The binder covers a largely hydrophobic surface on a TF-B3 domain-containing protein from Prunus, where aromatic side chains on the strands meet neighbouring loops and polar residues line the rim. It is an antibody Fv, with its heavy chain (HC) and light chain (LC) each numbered sequentially. All structures and outcomes here are computed, so statements about binding are predictions, not measurements.

Target: MELAHGVKKVITATDVGRLVVTRKILAVLPPVNPGNAISINVFDSLTDRVYVFQLAGRRGRYLKPVLQSRGWKRFVNDKGIAVGDVVWFWEEENPTYQTQYRITVFKPNLFPGHPDLHGV

Starting design: VH: QVQLQQSGAELAKPGASVNLSCKASGYNFTESVIHWVKQRPGQGLEWIGYIIPFFDSTSYNQQFKDKATLTADKSSSTAYMQLSRLTYEDSSVYYCARIPSFEDPDRNRIDVWGTGTTVTVSS VL: DVLMTQIPLSLPVSLGDQASISCRSSQNVINKDGINMLEWYLQKPGQSPKLLIYKASNRASGVPDRFSGSGSGTDFTLKISRVEAEDLGVYYCFQRLHVPLTFGSGTKLEIK

This is the structural model for those sequences.
């Protein structure tokens, strides 16, 4: 279910520092106004950890929200995220960890010939 | 204990189809990668393709694109390969083999092979 | 397609001998992270292949230290320091960088 409705992003250089939230990713996240921020708890099964990302609305015309904070930087470091990796994000209730979101990383360099994940 | 148990031998006529199964146990099948490999009698190994059940996505050797169809059933931890329009050249042993996880770079290798399924195409 | 050339095709040995098998790829198999996407397998008679070496030089779990892999880029070598009866069979190198993924033609290790 979640993966059939999950959303993805190809990581850019900017995203390594803080993830720029696309419209598709924002559609599954709580709303946030410019200049405001909320914390979301996100589970990654490979590390078996909960990461706390700050969803921050940016000021300025046409600026997209970001996922940032020490939690994002810890996630990037723990997963060795590089430019061109693909992040998958979806809603998933986990009562054990009390999280409502889940995240995973696909590393295309490890799977040659895999179909392009940019579009679906 | 990690195992890939493959279905039993198949005897088929030219033009028919067969469906080969590869049942995984002892590990997380959904996050793994399953490769399929052909070995003709007395010959070397030939890569057919792989499937990643988590994404329900595949990659094929171009030579097998119209011959083999790879699927996976996450609920039964079973990968399948259908071979269509069989010819005598399809008579071979077919192996499945795994990469343990698409997520873990430290385990990115084909480390466990299935038991193999012999397909014999005969009129 | 990347051609994987193994030399020799047949390697007769006495037990206790050192054995050396060469594998050459027609293209470089180092990925963007600097990793040799090169594996070695042993297939004993009547059995499925078994992983020996990954990343050109790393022994798989449970593989004896008499097996060693070396090389980088296009030229690779598998060595067995003291051949035992259980080492007999066909050895394959395999590149996993370029689609279609390709095996070497195999080297049969057999008793003189």
């Amino acid at each position: 279910m979640e993966l059939a409705h999950g959303v993805k992003k190809v990581i850019t250089a900017t995203d390594v520092g803080r993830l720029v939230v696309t419209r598709k990713i924002l559609a599954v996240l709580p709303p946030v106004n410019p200049g405001n921020a909320i914390s979301i708890n996100v589970f990654d099964s490979l590390t078996d950890r909960v990461y706390v990302f700050q969803l921050a609305g940016r000021r300025g015309r046409y600026l997209k929200p970001v996922l940032q904070s020490r939690g994002w930087k810890r996630f990037v470091n723990d997963k060795g995220i590089a430019v061109g990796d693909v992040v998958w994000f979806w809603e998933e209730e986990n009562p054990t960890y009390q999280t409502q979101y889940r995240i995973t990383v696909f590393k295309p360099n490890l799977f040659p010939g895999h179909p392009d994940l940019h579009g679906v | 204990q990690v195992q890939l148990q493959q279905s039993g031998a198949e005897l088929a006529k030219p033009g028919a189809s067969v469906n080969l199964s590869c049942k995984a146990s002892g590990y997380n099948f959904t996050e793994s990668v399953i490769h399929w490999v052909k070995q003709r009698p007395g010959q070397g190994l030939e890569w057919i393709g792989y499937i990643i059940p988590f994404f329900d996505s595949t990659s094929y050797n171009q030579q097998f694109k119209d011959k083999a169809t790879l699927t996976a059933d996450k609920s039964s931890s079973t990968a399948y390969m259908q071979l269509s329009r069989l010819t005598y050249e399809d008579s071979s042993v077919y192996y499945c083999a795994r990469i343990p996880s698409f997520e873990d770079p430290d385990r990115n290798r084909i480390d466990v092979w299935g038991t193999g399924t012999t397909v014999t195409v005969s009129s | 397609d990347v051609l994987m050339t193994q030399i020799p095709l047949s390697l007769p040995v006495s037990l206790g001998d050192q054995a050396s098998i060469s594998c050459r790829s027609s293209q470089n198999v180092i990925n963007k992270d600097g990793i040799n996407m090169l594996e070695w397998y042993l297939q004993k008679p009547g059995q499925s292949p078994k992983l020996l070496i990954y990343k050109a030089s790393n022994r798989a779990s449970g593989v004896p230290d008499r097996f060693s892999g070396s090389g980088s880029g296009t030229d690779f070598t598998l060595k067995i320091s003291r051949v035992e009866a259980e080492d007999l069979g066909v050895y394959y190198c395999f590149q996993r960088l370029h689609v279609p993924l390709t095996f070497g033609s195999g080297t049969k290790l057999e008793i003189k």

At the start, HC Phe54 and Phe55 lie against target Leu3, Trp88, Trp90, Thr104 and Phe106. HC CDR3 spans target Leu46, Lys79 and Phe111, while the LC touches target Asn109 and Pro112.

## Mutant 1: HC 57, 103 and 104

HC Ser57Met, Glu103Gln and Asp104Phe together rank worse than the start. Met57 and Phe104 pack against more of the target, but the hydrogen bond from HC 57 to target His114 disappears, and Gln103 makes only a hydrogen bond to target Lys79 where Glu103 has a salt bridge. The added packing may not repay these polar losses. The starting sequence remains the working design.

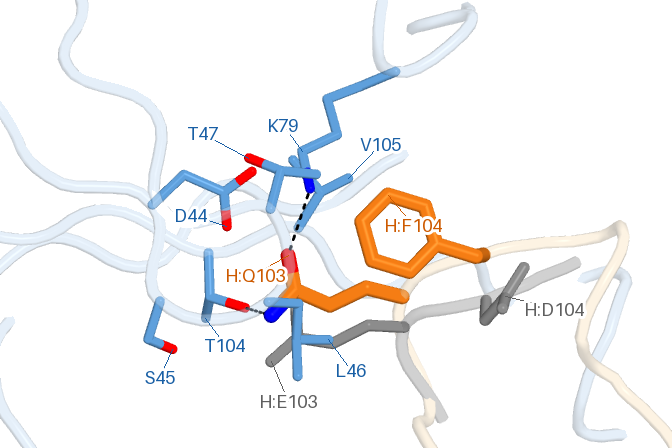
HC Glu103Gln and Asp104Phe near target Leu46, Thr47 and Lys79, with old side chains gray, new ones orange and target residues blue. Here and below, any dashes link polar atoms that lie close in one sampled model; the text follows the consensus of the predictions, so the two can differ.

## Mutant 2: HC 31

HC Glu31Lys leaves predicted affinity about the same. This CDR1 position keeps its hydrogen bond to target Ser45 but loses its salt bridge with target Arg102, and the HC Glu103 bridge to target Lys79 also drops out. An acid seems dispensable at HC 31. The substitution is not kept.

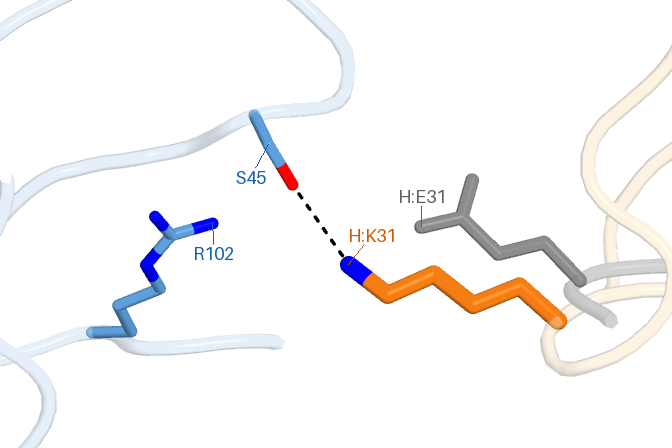
HC Glu31Lys with target Ser45 and Arg102.

## Mutant 3: HC 50, 52 and 108

HC Tyr50Ile, Ile52Asn and Asn108Trp give a large predicted loss. In the working design, Tyr50 and Ile52 rest on target His114, and Asn108 on target Leu110. The mutant cannot be placed reliably on the target, so its contacts offer no explanation, and it is dropped.

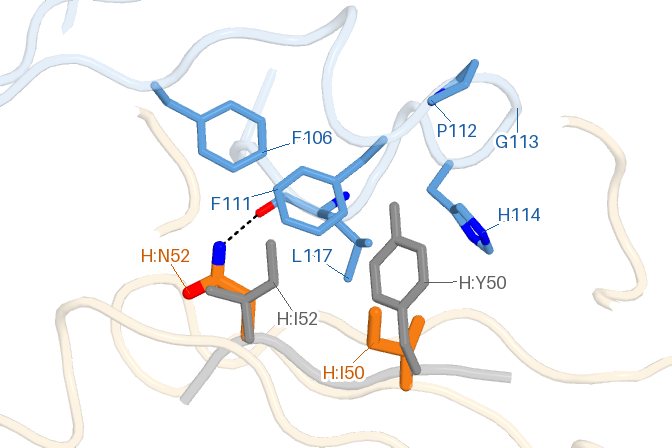
HC Tyr50Ile and Ile52Asn beside target Phe111 and His114.

## Mutant 4: HC 31, 102 and 104

With HC Glu31Val, Phe102Arg and Asp104Gly, the design ranks far worse and is discarded. The original residues contact target Ser45 and Arg102, Phe111, and Leu46, respectively. Putting a charge in place of a ring beside target Phe111 could be costly, but the mutant has no dependable modelled pose to support that idea.

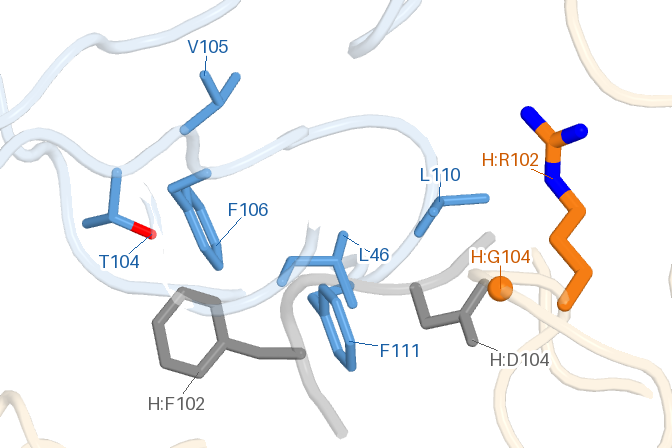
HC Phe102Arg and Asp104Gly, laid onto the working design's pose, near target Leu46 and Phe111.

## Mutant 5: HC 56 and 103, LC 97

HC Asp56Gly, HC Glu103Asp and LC Leu97Ser have a positive predicted effect. The shorter Asp103 keeps the salt bridge with target Lys79 and adds packing and a backbone hydrogen bond at target Val105. HC Gly56 only grazes target Met1, and LC 97 stays marginal at target Pro112. The clearest contact change is at HC 103, though this mutant cannot separate the three. All enter the working design.

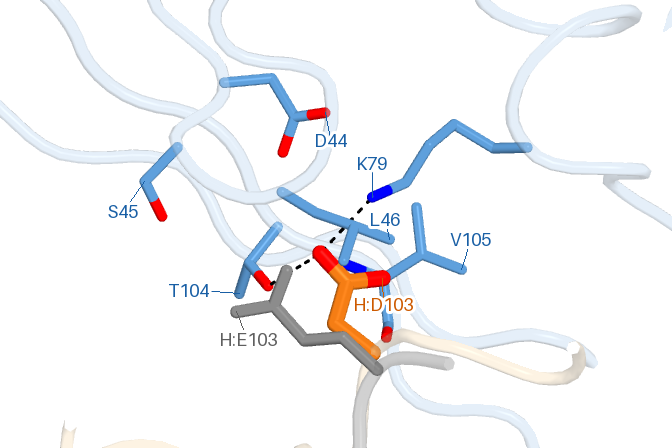
HC Glu103Asp among target Asp44, Leu46, Lys79 and Val105.

## Mutant 6: LC 101

LC Leu101Ile is expected to reduce affinity. Moving the side-chain branch removes a faint contact with target Pro112. Nearby, HC Ser57 stops packing on target His114, and HC Ser59 loses its hydrogen bond to the target Gly113 backbone. Leucine may help seat this loop indirectly, and it stays.

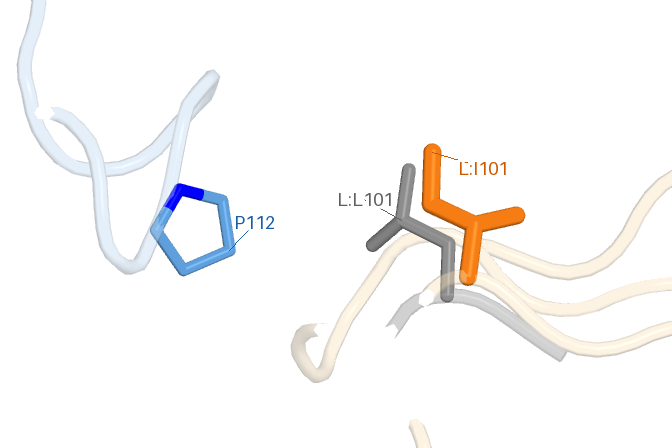
LC Leu101Ile and target Pro112.

## Mutant 7: HC 108

Predicted affinity increases with HC Asn108Val. Asparagine packs only on target Leu110, whereas valine also reaches Phe111. A compact nonpolar group plausibly suits this hydrophobic pair better than an amide. Elsewhere, HC Asn28 picks up target Ser45 and Leu46, while HC Tyr50 and Asp103 each give up a hydrogen bond. Val108 is carried forward.

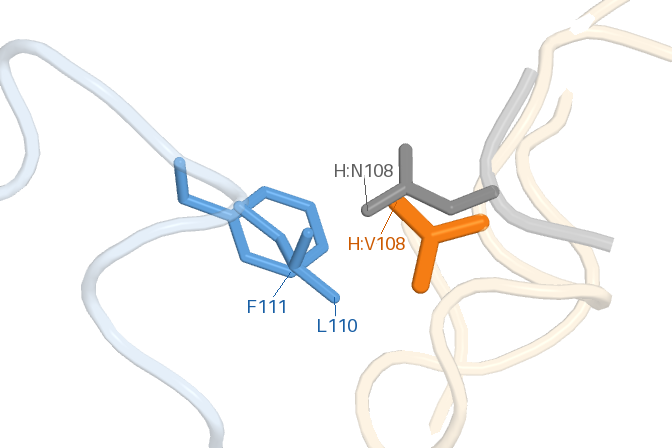
HC Asn108Val against target Leu110 and Phe111.

## Mutant 8: HC 54 and 104, LC 101

Combining HC Phe54Leu, HC Asp104Glu and LC Leu101Ile produces a large predicted loss. Leu54 keeps target Trp90 and reaches Leu3, but leaves Trp88 and Thr104, perhaps covering the strands less well than a ring. HC 104 remains peripheral. LC Ile101, already unfavorable alone, again accompanies lost contacts at target Gly113 and His114, so Leu54 cannot take sole blame. None is retained.

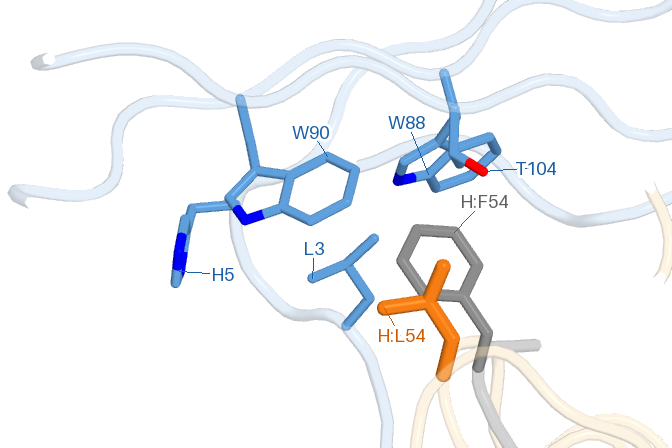
HC Phe54Leu near target Leu3, Trp88, Trp90 and Thr104.

## Mutant 9: HC 103

The reversion HC Asp103Glu ranks worse. Glutamate keeps the salt bridge with target Lys79 and regains a hydrogen bond to Thr104, but no longer packs on Lys79 or Val105. HC Asn28 also loses its contacts. With charge unchanged, the shorter acid appears to fit better, suggesting that it contributed to mutant 5. Asp103 stays.

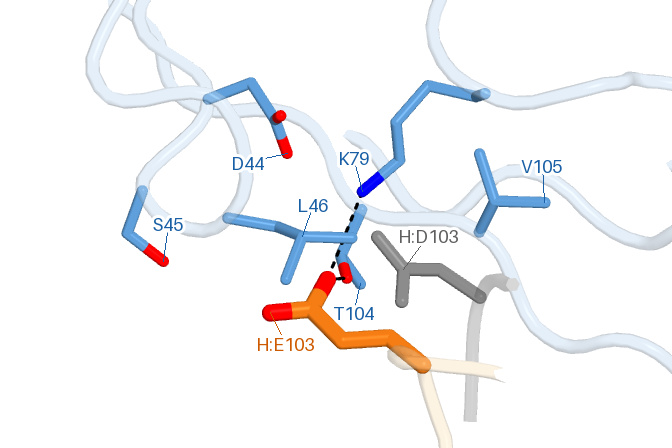
HC Asp103Glu among target Lys79, Thr104 and Val105.

## Mutant 10: HC 31, 50 and 53

HC Glu31Arg, Tyr50Gly and Pro53Val bring a predicted gain. Arg31 still packs on target Leu46, gives up the links to Arg102 and Thr104, and trades a like-charge neighbour, Asp44, for another, Lys79. Gly50 sheds the tyrosine's hold on target Phe111 and His114, while HC Ile52 now packs on Phe111. Val53 makes no lasting contact. These exchanges do not clearly explain the result, although tyrosine is evidently not required here. All three join the working design.

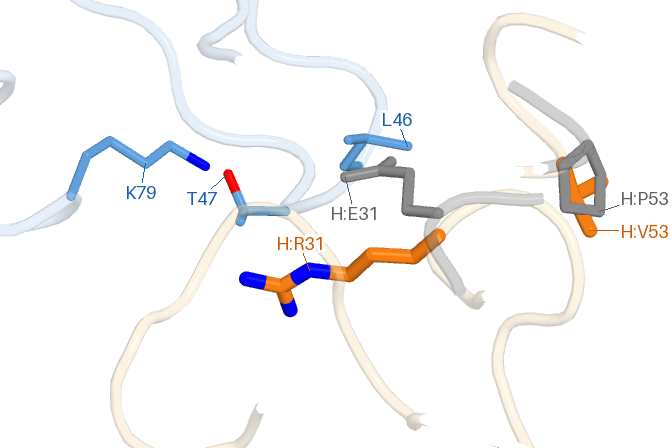
HC Glu31Arg and Pro53Val with target Leu46, Thr47 and Lys79, the old binder laid onto the new pose.

## Mutant 11: HC 52

The predicted effect of HC Ile52Val is neutral. One carbon smaller, valine keeps target His114 but falls short of Phe106 and Phe111. Other binder residues cover both rings, which may cushion the change. The working design keeps Ile52.

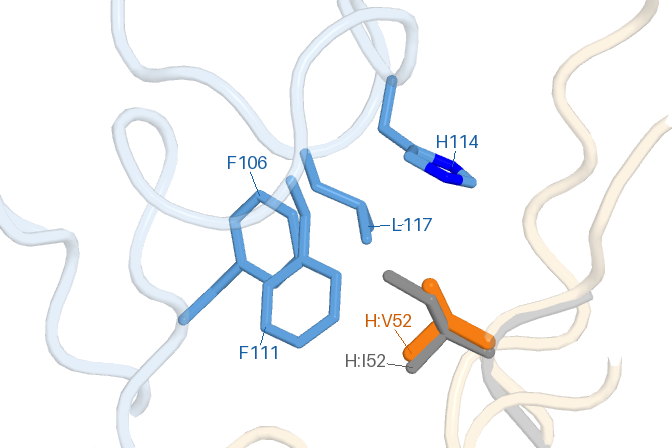
HC Ile52Val facing target Phe106, Phe111 and His114.

## Mutant 12: LC 33

LC Asp33Glu ranks about level with the working design. Both acids pack on and hydrogen-bond to target Asn109. The longer one also reaches target Ala82 but approaches the negative Asp85, and these effects may cancel. It is not adopted.

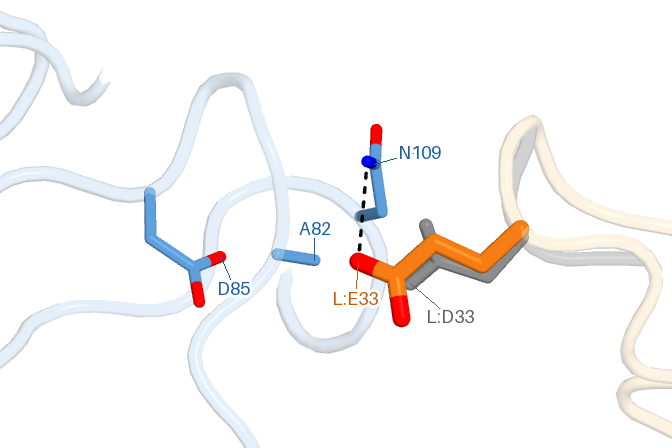
LC Asp33Glu with target Ala82, Asp85 and Asn109.

## Mutant 13: HC 102 and 103, LC 96

Predicted affinity decreases sharply with HC Phe102Val, HC Asp103Asn and LC Arg96Leu. Val102 still meets target Leu46 and Phe111, with a smaller side chain, and LC 96 remains marginal. Neutral Asn103 forfeits the salt bridge with target Lys79, although HC Arg31 forms one with target Asp48. As in mutant 1, removing the charge at HC 103 is a plausible cost that is not isolated. The set is dropped.

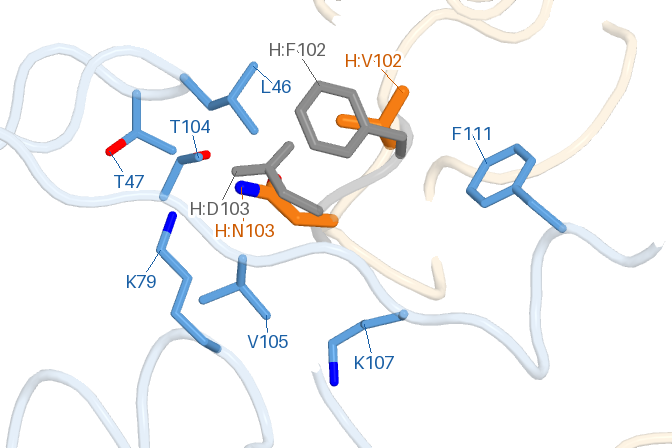
HC Asp103Asn and Phe102Val near target Leu46, Lys79 and Phe111.

## Mutant 14: HC 31 and 57, LC 31

For HC Arg31Lys, HC Ser57Ile and LC Asn31Phe, the predicted effect is strongly negative. HC Lys31 keeps target Leu46. Ile57 exchanges hydrogen bonds to target His114 and Asp116 for packing on Phe111 and His114. LC Phe31 likewise trades a hydrogen bond to the target Asn109 backbone for packing on Pro108, Asn109 and Pro112. These loop sites may need polar partners more than bulk. The working design is unchanged.

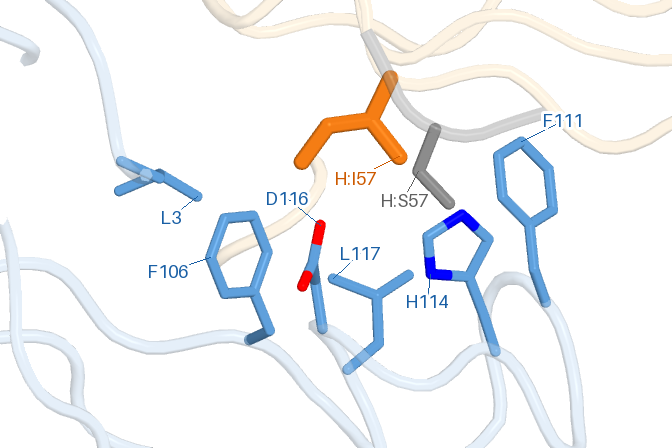
HC Ser57Ile beside target Phe111, His114 and Asp116.

## What the predictions favor

The best design is mutant 10, which ranks far better than the start. It carries HC Glu31Arg, Tyr50Gly, Pro53Val, Asp56Gly, Glu103Asp and Asn108Val, plus LC Leu97Ser.

Final design: VH: QVQLQQSGAELAKPGASVNLSCKASGYNFTRSVIHWVKQRPGQGLEWIGGIIVFFGSTSYNQQFKDKATLTADKSSSTAYMQLSRLTYEDSSVYYCARIPSFDDPDRVRIDVWGTGTTVTVSS VL: DVLMTQIPLSLPVSLGDQASISCRSSQNVINKDGINMLEWYLQKPGQSPKLLIYKASNRASGVPDRFSGSGSGTDFTLKISRVEAEDLGVYYCFQRSHVPLTFGSGTKLEIK

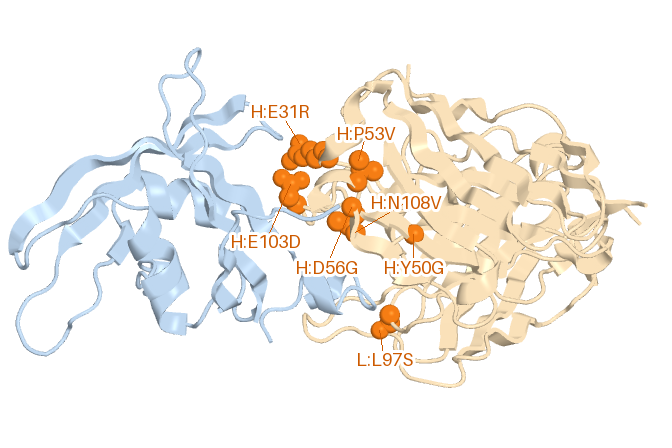
The whole final complex, with the target pale blue, the binder pale orange and side chains that differ from the start as orange spheres.

The predictions favor nonpolar cover around target Phe111, supplied by HC Val33, Ile52, Ile99, Phe102 and Val108. HC Phe54 and Phe55 cover the strand surface around target Trp88 and Trp90. Single substitutions give the firmest support to a compact hydrophobe at HC 108, a short acid at HC 103 facing target Lys79, and leucine at LC 101. Evidence from combined substitutions also points to keeping small hydrogen-bonding residues at HC 57, by target His114 and Asp116, and at LC 31, by target Asn109.

HC 31 accepts either charge, HC 52 tolerates valine, and LC 33 takes either acid. The changes to avoid are lengthening the acid at HC 103, putting isoleucine at LC 101 and, less certainly, neutralizing HC 103, replacing HC Phe54 or Phe102, or trading the loop hydrogen bonds for hydrophobic bulk.